# A minibinder interface on Synaptopodin 2-like protein

Synaptopodin 2-like protein is an actin-associated protein of jawed vertebrates. The target used here may represent a single domain of it.

Target sequence: MGIGDYVCVTIGGGAPWGFRLQGGKEHKQPLQVTKVRKKSKACRAGLCEGDELISINSKPCSELTHSEAMQLIDGSSETLQILIKR

Starting sequence of the 92-residue minibinder: SSKERAIRVIVEMVRQNLEQAAKDRKGAVEQLRGLYVIILLIIKDHGFNEDDMKELRRILRRLIREKIKEHGYSPEIKDVLISLFRQLFFSP

This is the structural model for those sequences.
């Protein structure tokens, strides 16, 4: 079933992290990374365009709206731990 | 194999969450409960068999015991860790 690989990405140094998301529960689409800024904290941590977000700081993403996910991400002060499926 | 990679991801997530719980106890219990849900998702997604679960159990037991010894977590956090470990591997 799940052929893709899970990757644990930990981004340090505080916001801004340097990536954008699309999707969310209200769009009936998985949360996915759409852009990773070159030389950003997210880029250096190994986050890639197309990655599907599975959890944010150990909170599962499956029932989050886009804005709820962004609130969790923006609420992270020094580190952002995300699990993605690549 | 994909199951070997999944085990490595699970172990890394557990290690990171245990280190975070040692640094910041606020919300640690909720974060550990969320971690349990994510581990179940990965196990189901990769179709872990009895041997896969046995290997995962062995590795996680050792890791959890090492971190408890290293950080000396509060009784509340230790109880949650033991409970979640039992739920993961020994629930009916």
């Amino acid at each position: 079933m799940g052929i893709g690989d899970y990757v644990c990405v930990t981004i340090g140094g505080g916001a801004p992290w340097g990536f954008r998301l699309q999707g969310g529960k209200e769009h009936k689409q998985p949360l996915q990374v759409t852009k990773v800024r070159k030389k950003s904290k997210a880029c250096r941590a190994g986050l890639c365009e197309g990655d599907e977000l599975i959890s944010i700081n150990s909170k599962p993403c499956s029932e989050l709206t886009h804005s709820e996910a962004m609130q969790l991400i923006d609420g992270s002060s020094e580190t952002l731990q995300i699990l993605i499926k690549r | 194999s994909s199951k070997e990679r999944a085990i490595r991801v699970i172990v890394e997530m557990v290690r990171q969450n245990l280190e975070q719980a040692a640094k910041d106890r606020k919300g640690a219990v909720e974060q550990l409960r969320g971690l349990y849900v994510i581990i179940l998702l990965i196990i189901k997604d990769h179709g872990f068999n009895e041997d896969d679960m046995k290997e995962l159990r062995r590795i996680l037991r050792r890791l959890i015991r090492e971190k408890i010894k290293e950080h000396g977590y509060s009784p509340e956090i230790k109880d949650v860790l033991i409970s979640l470990f039992r739920q993961l591997f020994f629930s009916p």

The site on the target combines strand residues, including Tyr6, Val7, Cys8, Thr10, Ser55, Gln81, Leu83 and Lys85, with the loop residues Gly4, Asp5, Asn57, Ser58 and Pro60. The binder meets this surface with its first two helices. Every structure and binding outcome described here comes from computational prediction, and none has been measured. Each variant is made from, and compared with, the best design up to that point, called the baseline.

## Helix 2 and the target's Ser58 loop

The first substitution, Gln31 to Arg in helix 2 of the binder, is predicted to improve binding. Glutamine only grazes the target's Asn57 and Ser58, whereas arginine rests against Ser58. The longer side chain probably reaches the loop more easily, and no salt bridge appears that would point to its charge. Arg31 enters the baseline.

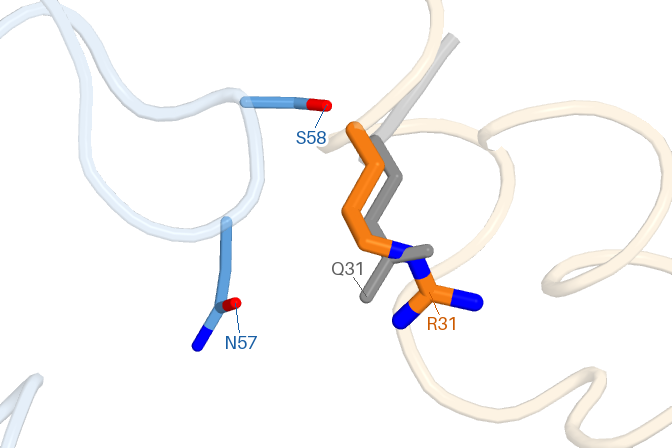
Gln31 to Arg beside target Asn57 and Ser58, with the old side chain in gray, the new one in orange and the target's residues in blue. The close-ups each come from a single predicted structure, whose polar contacts are dashed; the text goes by what most predictions agree on, which may be fewer bonds.

With Ile38 to Thr, further along the same helix, predicted binding is far weaker. Isoleucine lies against the target's Ser55, Ser58 and Pro60, and the variant cannot be placed reliably on the target. Threonine is smaller and more polar, so the loop seems to need a larger nonpolar partner despite its own serines. Ile38 stays.

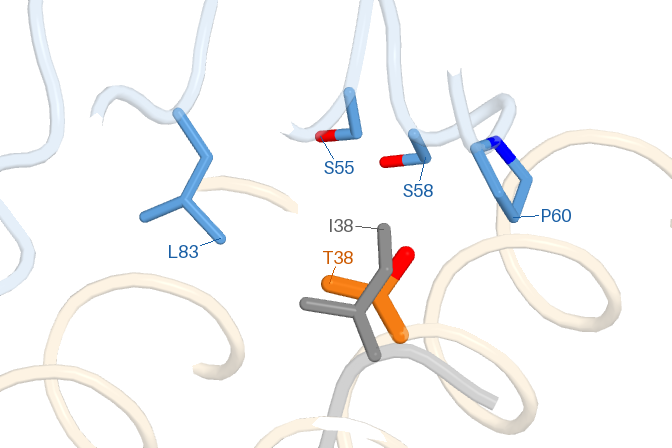
Ile38 to Thr, with target Ser55, Ser58, Pro60 and Leu83.

## Helix 1 along the target's strands

Gln16 to Leu, in helix 1, is expected to help. In the baseline the glutamine forms a hydrogen bond with the target's Thr10, while leucine makes only light contact with Thr10 and Gln81. These contacts do not explain the gain, although an exposed hydrogen bond is often worth little and leucine suits a helix well. Leu16 is carried forward.

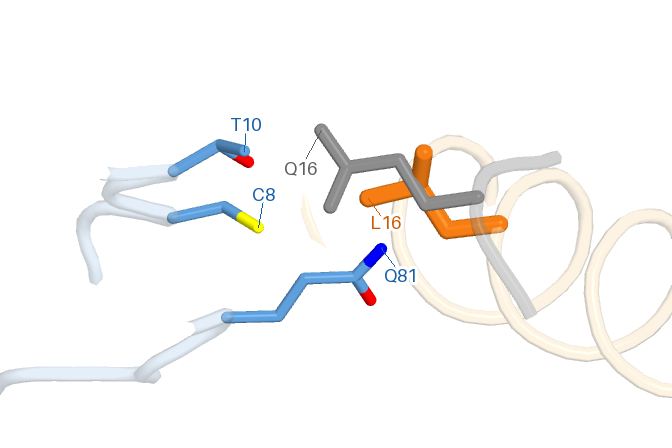
Gln16 to Leu near the target's Cys8, Thr10 and Gln81.

At the same position, Leu16 to Asp makes the design much less likely to bind, by the model. Aspartate brushes the same target residues, Thr10 and Gln81, so the cause is not evident from the contacts. Compared with leucine or glutamine, it is a poor helix former and costly to withdraw from water, and either property could matter. The baseline keeps leucine.

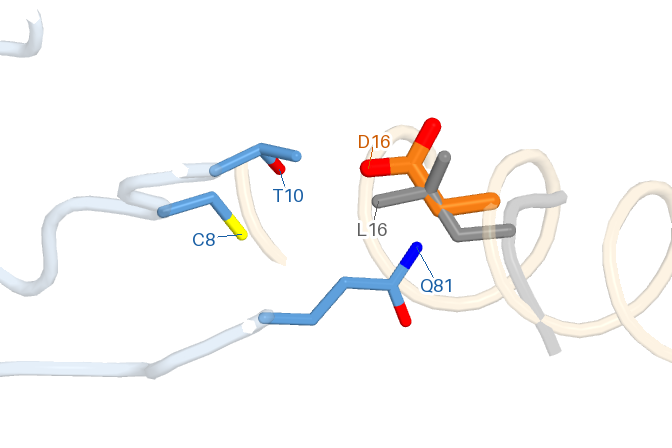
Leu16 to Asp, with target Cys8, Thr10 and Gln81.

Met13 to Pro, about a turn earlier in helix 1, is predicted to impair binding severely. Methionine leans on the target's Leu83, but with proline no dependable complex emerges. Proline lacks both the reach of methionine and the backbone amide hydrogen that a helix needs, so it may distort the helix as well as remove a contact. It is not adopted.

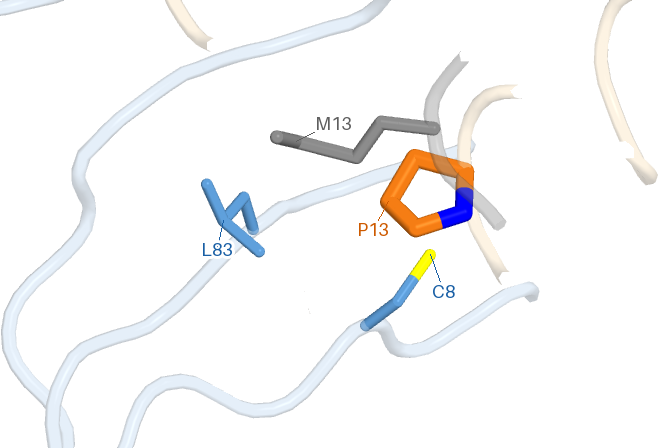
Met13 to Pro beside target Cys8 and Leu83.

## The surface from target Tyr6 to Pro60

Predicted binding is weaker after Leu41 to Val in helix 2. Leucine lightly touches the target's Tyr6 and Ile54, and the shorter valine retains only the faint contact with Tyr6. Reduced reach, or valine's lower preference for helices, may account for the decline. Leu41 remains.

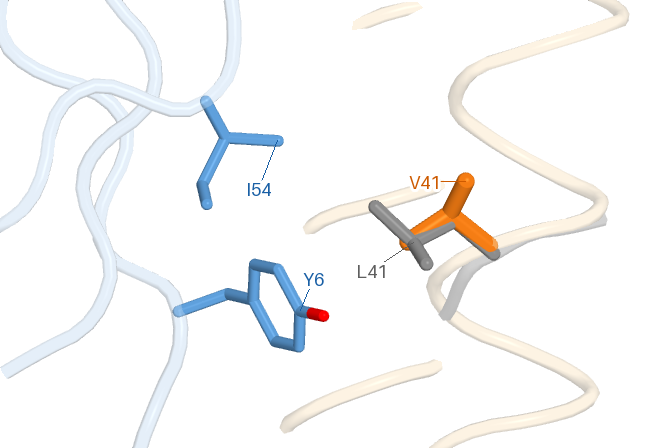
Leu41 to Val, with target Tyr6 and Ile54.

In helix 1, Val9 to Ser is expected to hurt badly. Valine sits against the target's Tyr6, whereas the serine variant has no well-defined position on the target. The likely cause is the loss of the branched, nonpolar surface that meets the tyrosine, and the substitution is discarded.

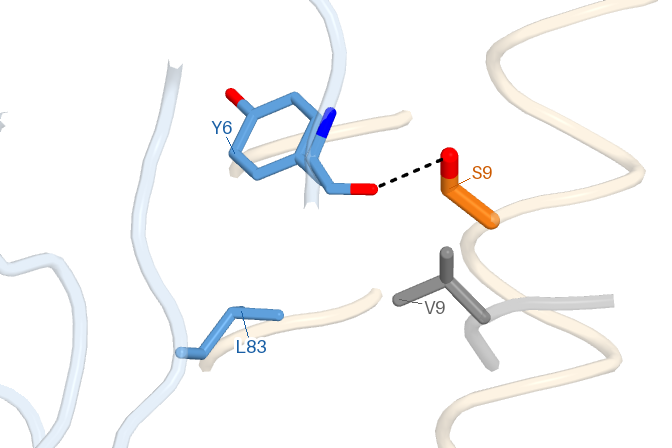
Val9 to Ser near target Tyr6 and Leu83.

Val9 to Thr leaves predicted binding essentially unchanged. Threonine preserves the packing against the target's Tyr6 and adds a hydrogen bond to that residue's backbone. Elsewhere, binder Met13 gains contact with target Cys8, while binder Ile38 loses contact with target Ser58. Since serine also has a hydroxyl, threonine is probably tolerated because it shares valine's shape. The baseline retains Val9.

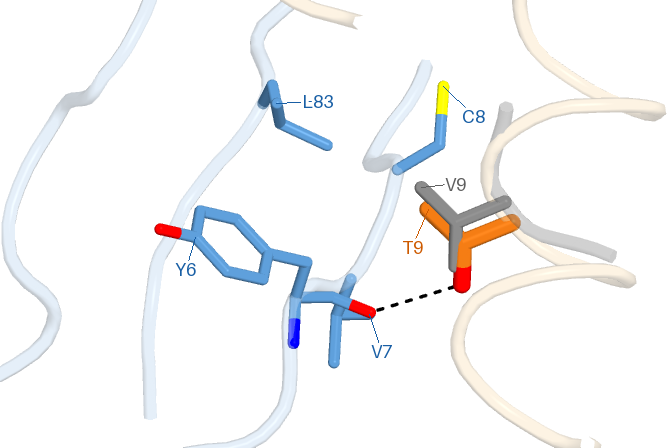
Val9 to Thr, with target Tyr6, Val7, Cys8 and Leu83.

The next variant combines Met13 to Phe in helix 1 with Ile38 to Tyr, Leu41 to Tyr and Asp45 to Gln in helix 2, and its predicted binding is far weaker. In the baseline, Met13 meets target Leu83, Ile38 covers target Ser55, Ser58 and Pro60, and Leu41 skims target Tyr6 and Ile54. Asp45 forms a hydrogen bond with target Tyr6 and a salt bridge with target Lys85. The variant yields no trustworthy arrangement to compare with this. The new rings may crowd the interface, and glutamine cannot supply the charge, but no single substitution can be blamed. None is kept.

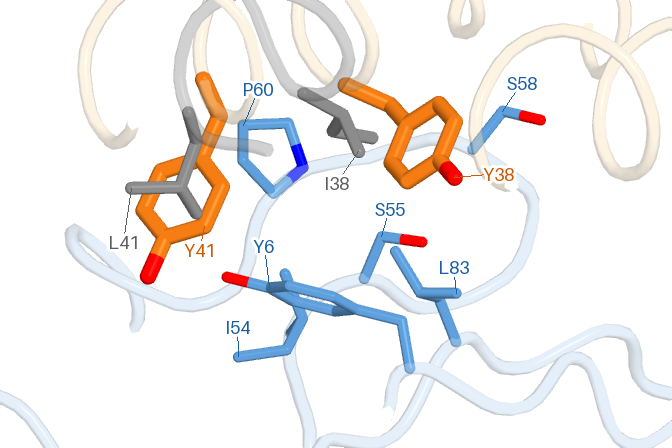
Ile38 to Tyr and Leu41 to Tyr among target Tyr6, Ile54, Ser55, Ser58, Pro60 and Leu83.

On its own, Ile38 to Phe is predicted to impair binding greatly. Isoleucine's fit against the target's Ser55, Ser58 and Pro60 gives way to an uncertain placement of the whole binder. Taken with the threonine result, this suggests that the position depends on size and shape as well as hydrophobicity. Isoleucine is retained.

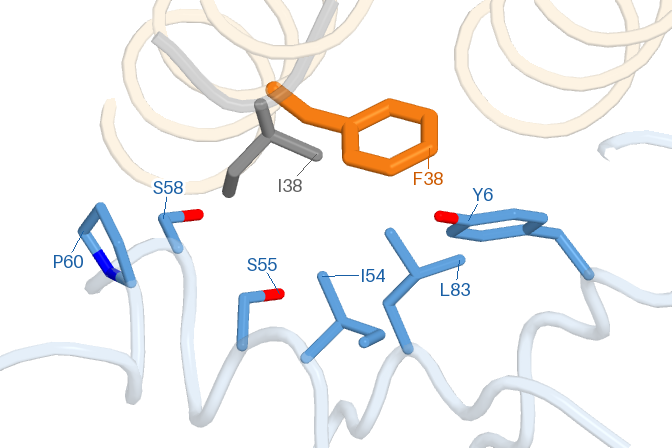
Ile38 to Phe, with target Tyr6, Ile54, Ser55, Ser58, Pro60 and Leu83.

One turn along helix 2, Ile42 to Thr leaves the design far less likely to bind, by the model. Isoleucine presses against the target's Tyr6, and the variant finds no convincing docked position. A hydroxyl probably sits poorly in the nonpolar surroundings of that ring. The baseline is unchanged.

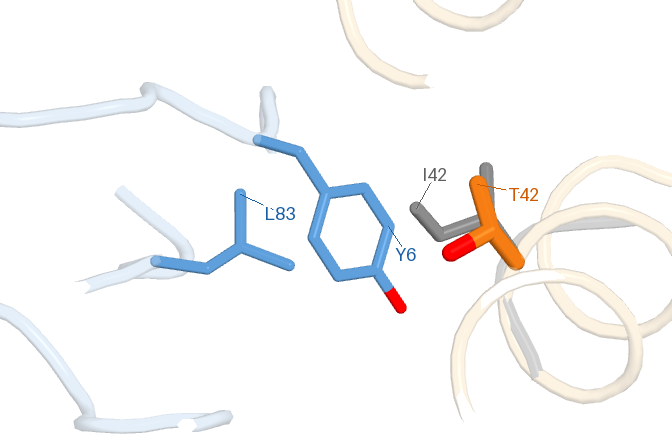
Ile42 to Thr, with the variant laid onto the earlier design's pose, beside target Tyr6 and Leu83.

With His46 to Met, another turn along, predicted binding is stronger. Both side chains lie against the target's Tyr6, and in the variant binder Met13 also gains contact with target Cys8. Flexible, nonpolar methionine may adapt to the aromatic ring better than the more polar histidine does. Met46 joins the baseline.

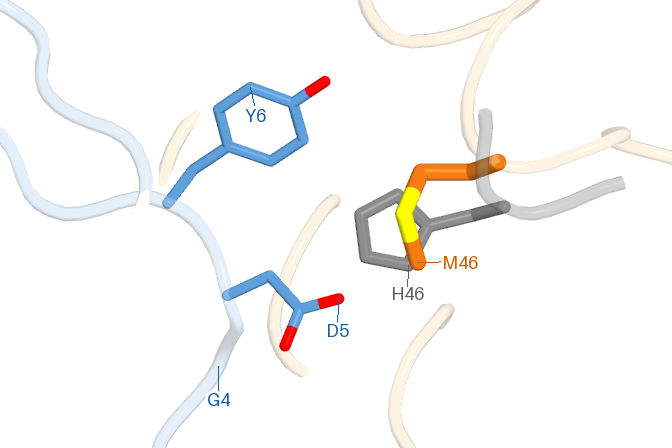
His46 to Met near target Gly4, Asp5 and Tyr6.

## The two-helix face and its periphery

Together, Glu4 to Gln, Val9 to Thr and Asn17 to Ser in helix 1 and Leu35 to Ile in helix 2 are expected to help. Position 4 has no persistent contact with the target before or after. Thr9 keeps valine's contact with target Tyr6, forms a hydrogen bond to its backbone and also meets target Val7. Ser17 gives up asparagine's hydrogen bond to target Ser58 for a glancing contact, while Ile35 settles against Ser58, which leucine only grazes.

Binder Arg31 also firms up its contact with target Ser58, and binder Met13 draws away from target Leu83. Closer packing on the loop is a plausible source of the gain, but the credit cannot be assigned, and Val9 to Thr alone is neutral in the earlier baseline. All four substitutions are carried forward.

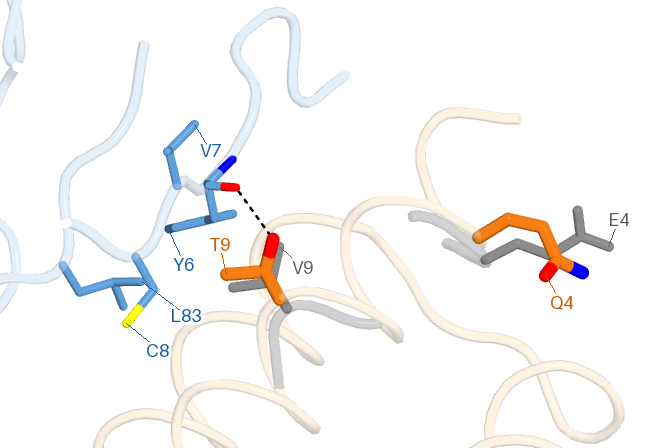
Val9 to Thr and Glu4 to Gln, with target Tyr6, Val7, Cys8 and Leu83.

Thr9 to Trp sharply weakens predicted binding. Threonine fits against the target's Tyr6 and Val7 and bonds to the Tyr6 backbone, whereas the tryptophan variant cannot be positioned with any certainty. Helix 1 probably runs too close to the strand here to admit so large a ring. Thr9 stays.

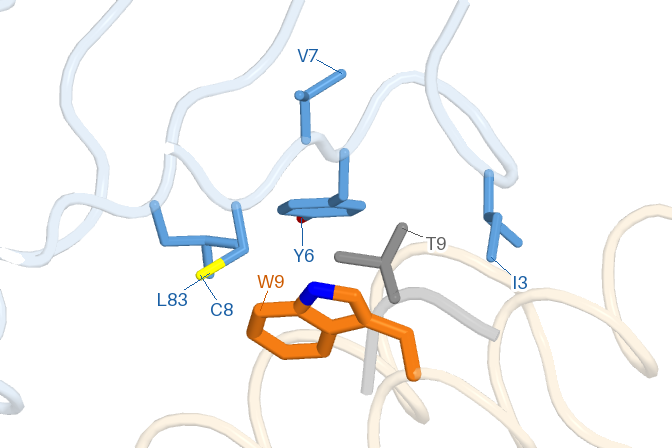
Thr9 to Trp among target Ile3, Tyr6, Val7, Cys8 and Leu83.

Met13 to Arg is expected to hurt greatly. In this baseline methionine makes only slight contact with the target's Cys8 and Leu83, while arginine lies against Cys8 and forms a hydrogen bond with target Ser58. The added contacts do not account for the outcome. One possibility is that placing a charge near this nonpolar patch costs more than they return. Methionine is kept.

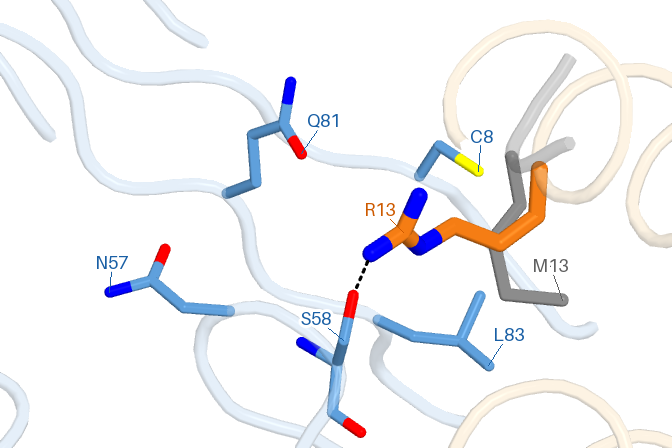
Met13 to Arg, with target Cys8, Asn57, Ser58, Gln81 and Leu83.

In helix 2, Ile42 to Val makes little difference to predicted binding. Valine rests on the target's Tyr6 as isoleucine does. Because valine and threonine are similar in size, the earlier loss with threonine more likely reflects polarity than a shorter side chain. The baseline keeps Ile42.

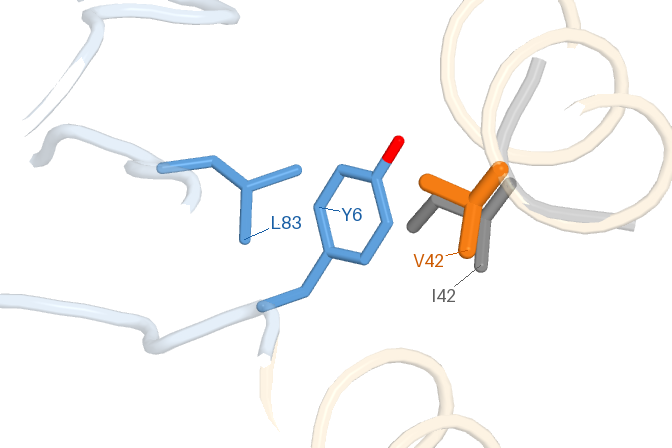
Ile42 to Val beside target Tyr6 and Leu83.

Arg5 to Glu, near the start of helix 1, is predicted to impair binding. Arginine forms a salt bridge with the target's Asp5, and glutamate instead puts a negative charge close to that carboxylate. The exchange of attraction for repulsion is the likely cause, and Arg5 remains.

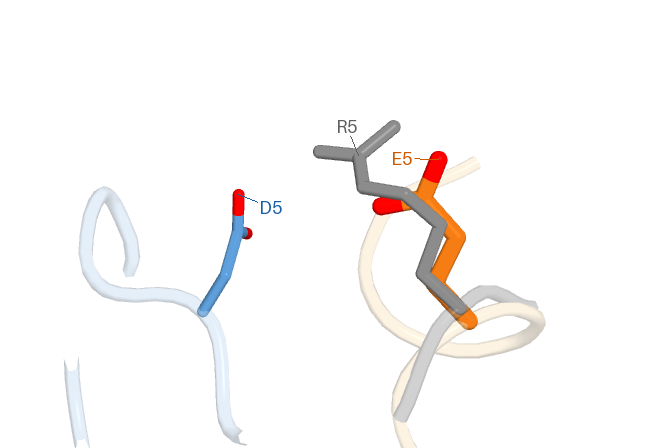
Arg5 to Glu next to target Asp5.

Predicted binding is about the same after Glu70 to Lys in helix 3. Neither side chain makes lasting contact with the target, which probably explains why this charge reversal is tolerated. It is not carried forward.

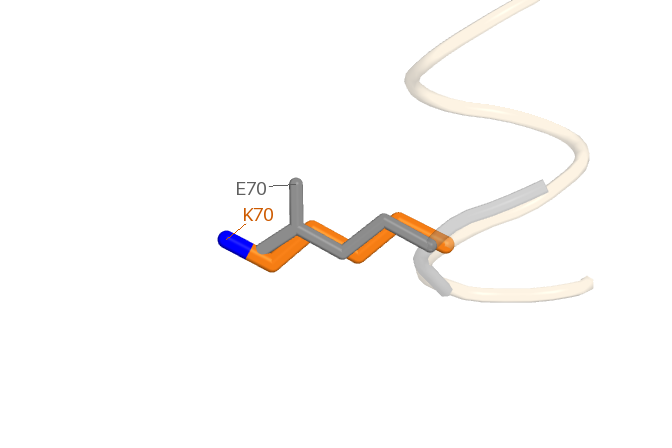
Glu70 to Lys, with no target residue close enough to be drawn.

## The interface as a whole

The best design carries Glu4 to Gln, Val9 to Thr, Gln16 to Leu, Asn17 to Ser, Gln31 to Arg, Leu35 to Ile and His46 to Met. Its predicted binding is far stronger than that of the starting design, and its interface is modelled with confidence.

Final sequence: SSKQRAIRTIVEMVRLSLEQAAKDRKGAVERLRGIYVIILLIIKDMGFNEDDMKELRRILRRLIREKIKEHGYSPEIKDVLISLFRQLFFSP

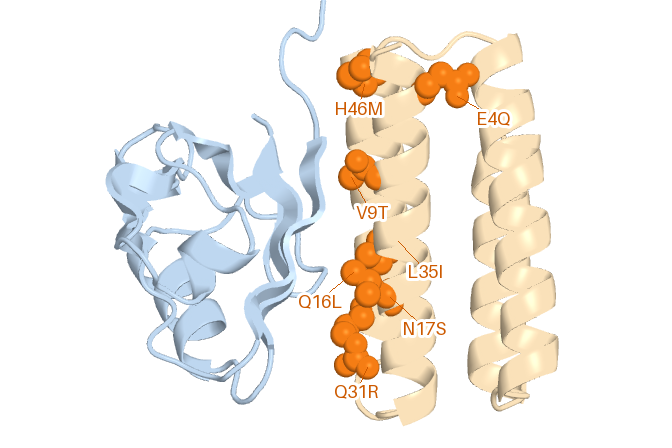
The whole final complex, with the target in pale blue, the binder in pale orange and the side chains that differ from the start as orange spheres.

The predictions favor a binder that surrounds the target's Tyr6 with closely fitting, mostly nonpolar side chains. This means a small branched residue, valine or threonine, at binder position 9, isoleucine or valine at 42, methionine over histidine at 46, and leucine over valine at 41. Complementary charges flank this cluster, with binder Arg5 facing target Asp5 and binder Asp45 facing target Lys85, although Asp45 is never changed alone.

Against the target's Ser55, Ser58 and Pro60, the predictions favor isoleucine at binder position 38, supported by Arg31. Binder Ile35 and Val37 also meet this loop, but their individual contributions are untested. Along helix 1, Met13 and Leu16 are preferred even though their contacts are light.

The substitutions to avoid, by the model, are large rings at binder positions 9 and 38, serine at 9, threonine at 38 or 42, proline or arginine at 13, and acidic residues at 5 or 16. On this surface, a side chain's shape and nonpolar fit appear to matter more than an additional hydrogen bond.